# Reading an antibody interface on a bacterial tetratricopeptide repeat protein

The surface covered by this antibody Fv is a patch of helices and connecting loops, rich in glutamate and aspartate and dotted with hydrophobic side chains. It belongs to a tetratricopeptide repeat protein from bacteria, and the sequence shown may be just one domain.

Target sequence: MAEEFHRKALALFEQGNWDAAHRLIQSHGDRLSCLIHAWLHREEGDHGNAVYWYARADEPFPDNSLEEELERLRGLIG

Starting antibody: VH: QVQLVQSGAEVKKPGASVKVSCKAFGYTFTFGKIHWVRQAPGQGLEWVGWINTLVGTPRYAQKFQGRVTMTRDTSISTAYMELSRLRSDDTAVYYCARLYTFLRVGLASWGQGTMVTVSS VL: DIQMTQSPSSVSASVGDRVTIACQASQYIYSFLNWYQQRPGKAPQLLIYAASNLQSGVPSRFSGSGSGTDFTLTINSLQPEDFATYYCQQYFTKPYTFGGGTKLEIK

The predicted pose of the binder on its target:
């Protein structure tokens, strides 16, 4: 279930502000927030943290590209 | 087909700076990251950093933090790496490389390399 | 930083031989490991990604295995074009460190 802060987190990233996106999303523990959090760590190249957040979302680490995962997240957010 | 073409060899003195270019052909430049990897003569490979070509945000190995700047110009599909305060142990071939496509992080397409020689 | 230790540093072998190259990570990296081949004077080329997946166009005589900290590249039935230097690289966390390389020479 998507909230406005999920969209805002991705928008902050797209504006070049990884730190603000991360600060916003890290305070939320719902499934979609965990997926966005995992993606942000994939994007920054910290796959260890990404593994943790996918596990928190109860999902396996996806066998996809960073860009494919972003498209998947956009689809889940709606 | 995907191709990365780098600028030519450079000879520099200690203390100078060098800027290497990497022009991309055959794909949408803003898809993915351009990595920079160097190799000193007779030595192994060393990761320098990467730049996200869409948003322009770079990430550097800590060893180079403060001396390296990675940028890109999307209008000409070109990435740049600038290394300042050069030392003799910065002598190396500098490669740009691109994650090739679909599934996982990997450096599938490599530029031809740019030899940077730092000598007094 | 994660240190990647390759062994052996060099190996001498004949065409048709089976060669095994080891790579060990200083910490657990799951399967976030690539293997590269570098022929003299050329840029590296990706062989194996995610520890065990062959890159498109790589001959099936190449295989990768392992997870966690211990990884292996195997070349079955060595061919003349396989004489090169091989590198592992972890991409678990930055900096994406490489192993020291294994030089494969013709006997």

Every structure and binding outcome here was predicted by computer, and none was measured in the lab. Antibody residues carry H: or L: for the heavy or light chain, while target residues have no prefix. Numbering runs sequentially along each chain. Each candidate was made from, and compared with, the parent sequence, meaning the best design up to that point.

## Around the E43–H47 turn

The first candidate, H:N52→T, changed a CDR-H2 asparagine that hydrogen-bonded to E43. The swap was a predicted loss for binding and was dropped. The variant could not be placed reliably on the target, but threonine's shorter, branched side chain may have failed to reach the glutamate.

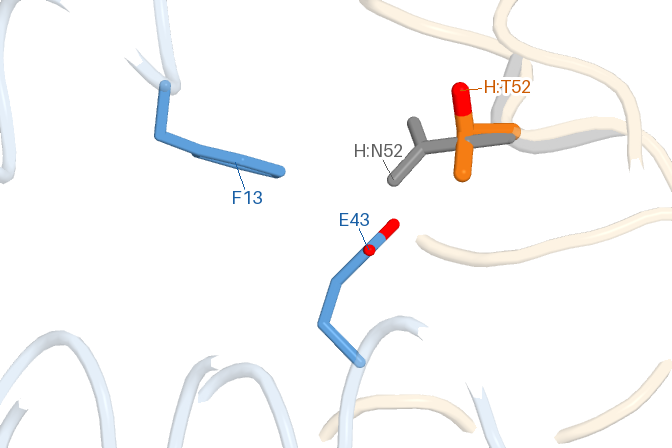
H:N52→T near F13 and E43, with the variant laid onto the parent's pose, the old side chain in gray, the new one in orange and target residues in blue. In every panel, a dashed line is a polar contact in that particular model; a bond that most other predictions lack is treated as absent in the text.

L:F32→L replaced a CDR-L1 ring that rested against H47, V51 and F61. Predicted affinity fell sharply relative to the parent sequence, and no dependable pose emerged. Leucine is also hydrophobic, so this patch probably called for the broad, flat face of an aromatic ring.

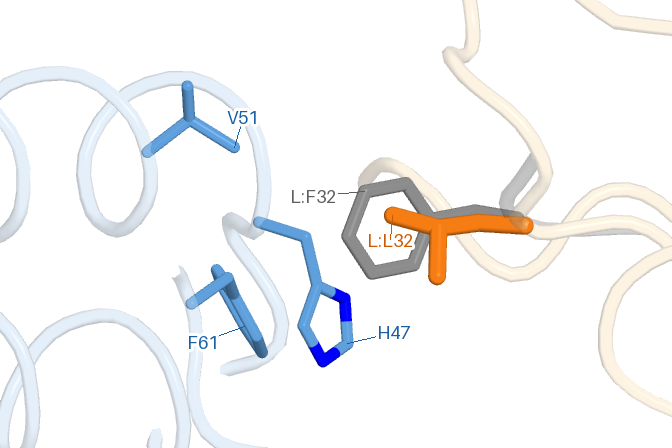
L:F32→L beside H47, V51 and F61, with the variant overlaid on the parent's pose.

L:K94→D reversed a charge in CDR-L3. The lysine had formed a salt bridge with E44, hydrogen-bonded to its backbone, and lain against E44 and G45. The swap pushed computed binding far downward. The bound geometry was uncertain, though an aspartate would be expected to lose the salt bridge and repel the glutamate.

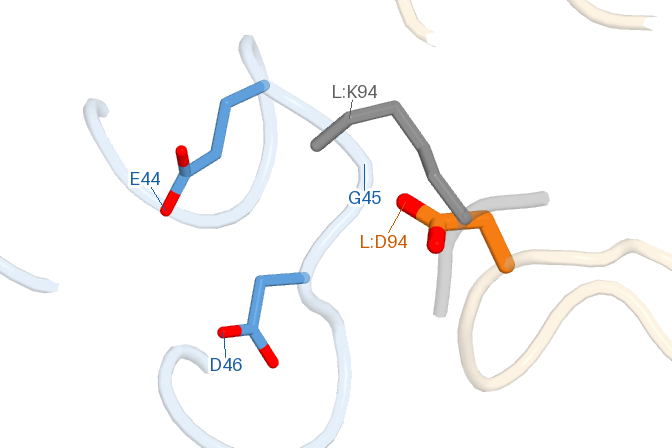
L:K94→D with target residues E44, G45 and D46.

H:W50→R/H:R104→H altered a CDR-H2 tryptophan pressed against E43 and E44, along with a CDR-H3 arginine that grazed D63. With both swapped in, the antibody ended up a much weaker predicted binder, without a trustworthy pose. Losing the broad indole surface is a plausible cause, but neither swap was tested alone.

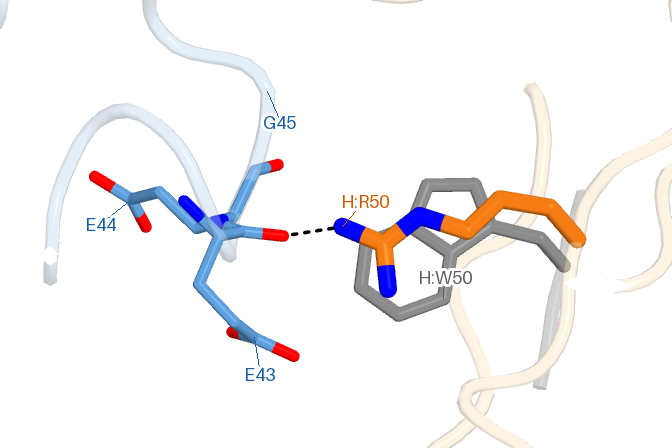
The H:W50→R swap with E43, E44 and G45.

L:T93→H changed a CDR-L3 threonine that only brushed G45 and D46. It was essentially binding-neutral in the prediction, so the parent sequence stayed. The histidine hydrogen-bonded to D46, and H:K33 gained a hydrogen bond to the E43 backbone. Such bonds may do little more than repay the cost of stripping water from their partners.

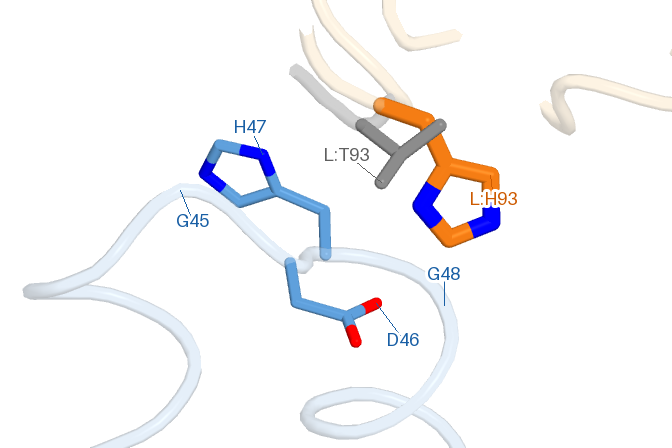
L:T93→H alongside G45, D46, H47 and G48.

## The flanks of the site

H:F31→K/L:F32→A removed two rings, one in CDR-H1 lying on E67 and the other in CDR-L1 contacting H47, V51 and F61. For this variant, modelled affinity fell, and its placement on the target was unresolved. That fitted a need for an aromatic at L:32. The loss was milder than with leucine alone, but the accompanying lysine prevented a clean comparison.

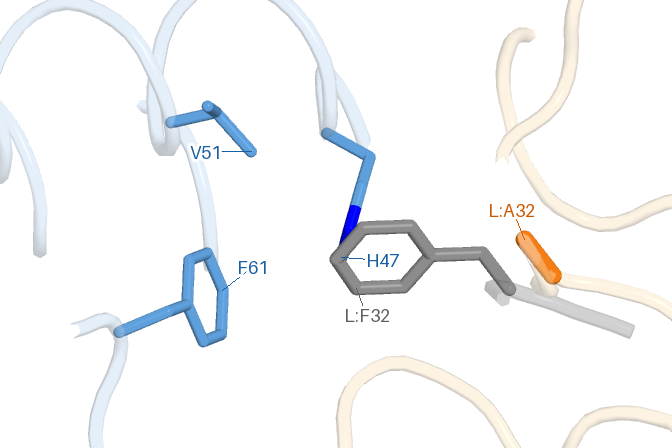
The L:F32→A swap with H47, V51 and F61.

H:R104→K exchanged the arginine that grazed D63 for another positive residue. This moved predicted binding almost nowhere, and the arginine was retained. The lysine settled against D63, while H:K33 again picked up a hydrogen bond to the E43 backbone. Either long, basic side chain seemed acceptable beside this aspartate.

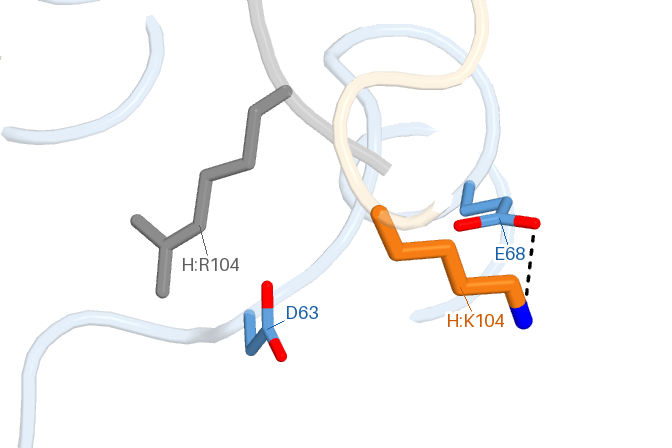
H:R104→K near D63 and E68, with the parent laid onto the new pose.

## CDR-L3 at G45 and H47

L:Y96→V replaced a tyrosine that lay against G45 and hydrogen-bonded to its backbone. With valine there, the antibody came out a far weaker binder in the prediction. No reliable complex was available to inspect. Glycine leaves its backbone accessible, and valine probably lacked both the reach and the hydrogen-bonding group to take advantage of it.

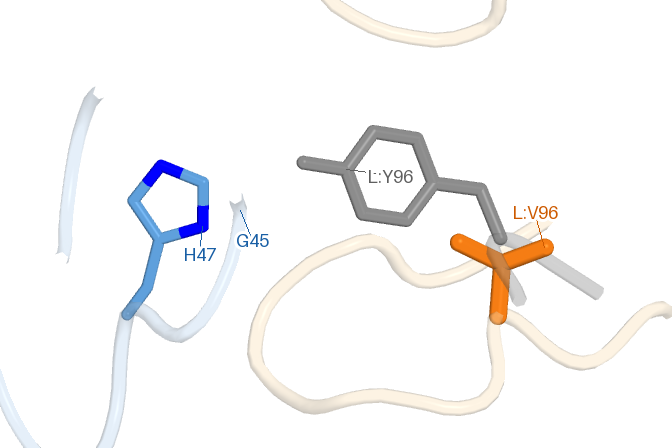
L:Y96→V with G45 and H47.

L:Y96→S put a small hydroxyl-bearing residue in place of the same G45-contacting tyrosine. It was a large computed loss, again with no clear pose. Taken with the valine result, this suggested that a hydroxyl was useful here only when something as long as the tyrosine ring carried it to the target.

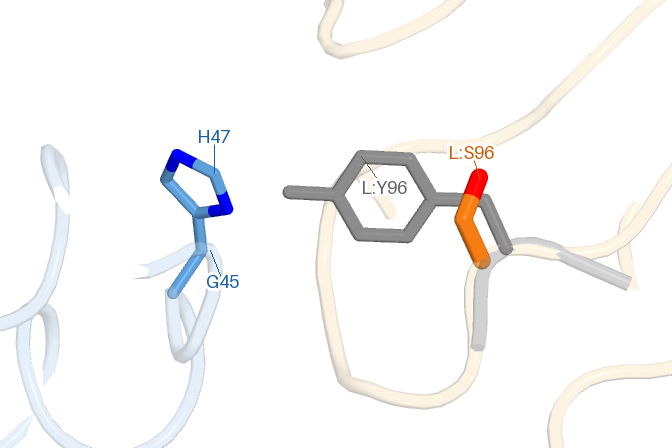
L:Y96→S with G45 and H47.

H:T101→I/L:Y91→H changed a CDR-H3 threonine with no consistent target contact and a CDR-L3 tyrosine whose backbone hydrogen-bonded to H47. Predicted affinity fell below that of the parent sequence, and the binding arrangement was uncertain. The contacts did not explain this, since histidine offers the same backbone. Either swap might have disturbed the shape of its loop.

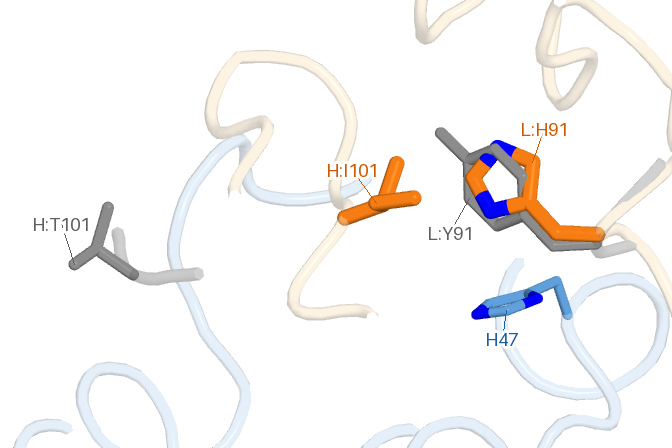
H:T101→I/L:Y91→H, shown with target residue H47.

## The heavy chain along D63–E68

H:F31→K/H:F102→V replaced the CDR-H1 phenylalanine on E67 and a CDR-H3 phenylalanine that skimmed N64 and S65. Together they pushed predicted binding upward, and this candidate became the parent sequence.

H:V102 nestled against N64 and S65, whereas H:K31 made only glancing contact with E67. Elsewhere, H:K33 gained a hydrogen bond to the E43 backbone, the L:F92 backbone gained one to H47, and L:Y96 lost its packing against G45. The smaller valine may have fitted the loop better, and lysine may have suited the acidic surroundings, but neither could be credited separately.

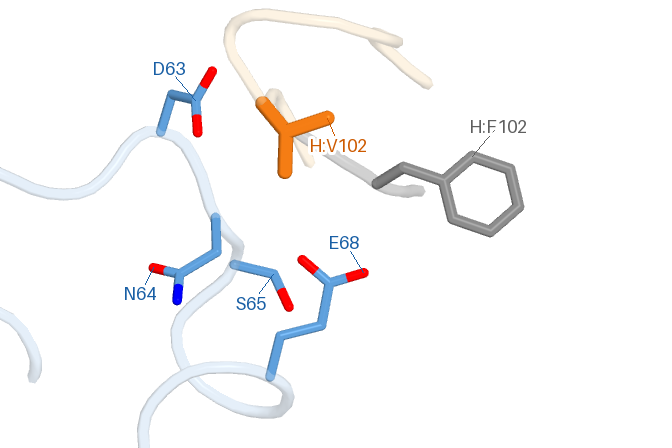
H:F102→V near D63, N64, S65 and E68, with the previous parent laid onto the new pose.

H:L103→H changed the neighbouring CDR-H3 leucine, which leaned on D63. With histidine swapped in, the antibody was expected to bind much like the parent sequence, so leucine stayed. The histidine hydrogen-bonded to E68 instead, apparently trading one modest contact for another.

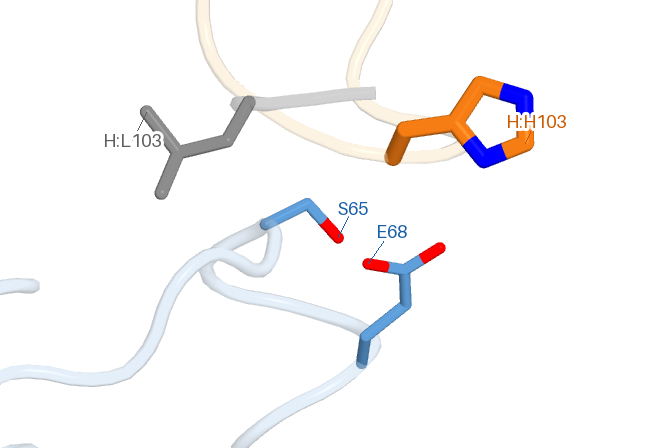
H:L103→H near S65 and E68, with the parent laid onto the new pose.

## The middle of CDR-L3 and the base of CDR-H3

L:F92→G/L:K94→D altered a phenylalanine that covered H47 and G48 and hydrogen-bonded to H47 through its backbone, plus the lysine paired with E44. The combination was a heavy predicted loss and gave no convincing pose. L:K94→D alone had already been very costly in the earlier parent, so the glycine's share remained unknown.

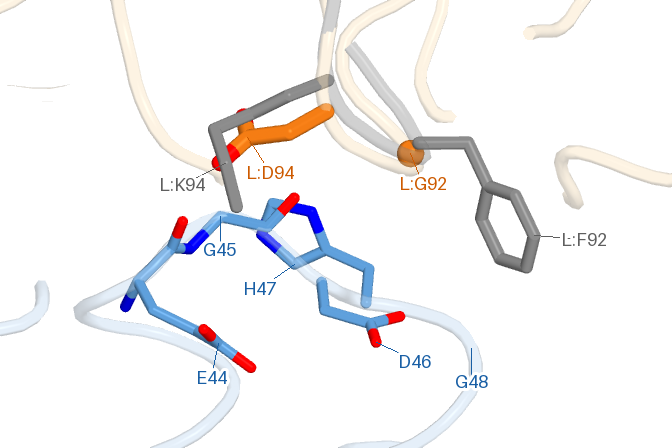
L:F92→G/L:K94→D along E44 to G48, with the variant overlaid on the parent's pose.

L:F92→W enlarged the ring that sat over H47 and G48. Computed affinity fell, and phenylalanine was kept. The tryptophan preserved the backbone bonds to H47 and extended to V51, while H:Y100 gained a hydrogen bond to E67. However, L:Y30 lost its contact with V51, and L:Y96 lost its hydrogen bond to the G45 backbone. The bigger ring probably won its extra contact at its neighbours' expense.

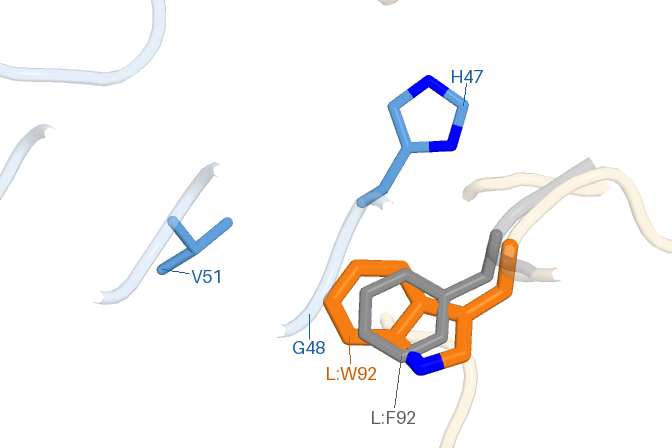
L:F92→W with H47, G48 and V51.

H:A108→D placed an acid at the base of CDR-H3, where the alanine had no lasting contact with the target. The swap drove predicted binding strongly upward and was carried forward.

The aspartate made no steady target contact either. Instead, H:K31 gained a salt bridge with E67, H:K33 gained one with E43, and the H:T101 backbone hydrogen-bonded to S65, while the H:G32 backbone lost its bond to E67. The effect therefore looked indirect. In many antibodies, an aspartate here pairs with an arginine at the start of the loop, in this case H:R98. Such a brace might have organised CDR-H3 and its neighbours, although the target contacts could not establish that.

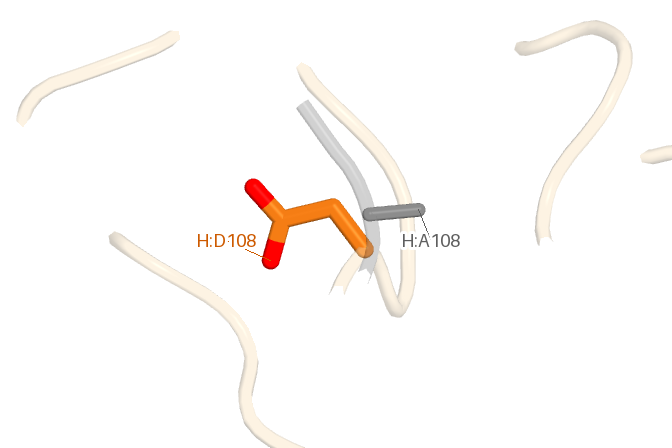
H:A108→D, with no target residue close enough to be drawn.

## The whole interface

The best design overall carried H:F31→K/H:F102→V/H:A108→D. It was predicted to bind far better than the starting antibody, and its interface was modelled with confidence.

Final sequence: VH: QVQLVQSGAEVKKPGASVKVSCKAFGYTFTKGKIHWVRQAPGQGLEWVGWINTLVGTPRYAQKFQGRVTMTRDTSISTAYMELSRLRSDDTAVYYCARLYTVLRVGLDSWGQGTMVTVSS VL: DIQMTQSPSSVSASVGDRVTIACQASQYIYSFLNWYQQRPGKAPQLLIYAASNLQSGVPSRFSGSGSGTDFTLTINSLQPEDFATYYCQQYFTKPYTFGGGTKLEIK

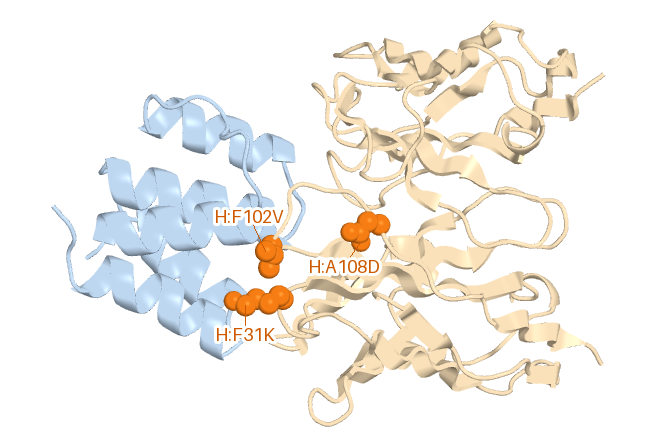
The final complex, with the target in pale blue, the antibody in pale orange and the side chains from H:F31→K/H:F102→V/H:A108→D as orange spheres.

Against this target, the predictions favored long, positive side chains facing the acids: H:K31 at E67, H:K33 at E43, L:K94 at E44, and arginine or lysine at H:104 beside D63. They favored aromatics around the central turn, with L:F32 on H47 and F61, L:F92 on H47 and G48, and L:Y96 reaching the G45 backbone. H:N52 supplied a hydrogen bond to E43, and the bulk of H:W50 over E43 and E44 probably mattered too. In CDR-H3, the preferred design had a compact valine at H:102, backbone hydrogen bonds to S65 and E67, and an aspartate at H:108, set back from the target.

The predictions argued against an acid opposite E44, threonine at H:52, removing the ring at L:32 or L:96, and enlarging L:92 to tryptophan. An added contact was not enough by itself to improve computed binding, so each swap was best judged by what happened across the whole interface.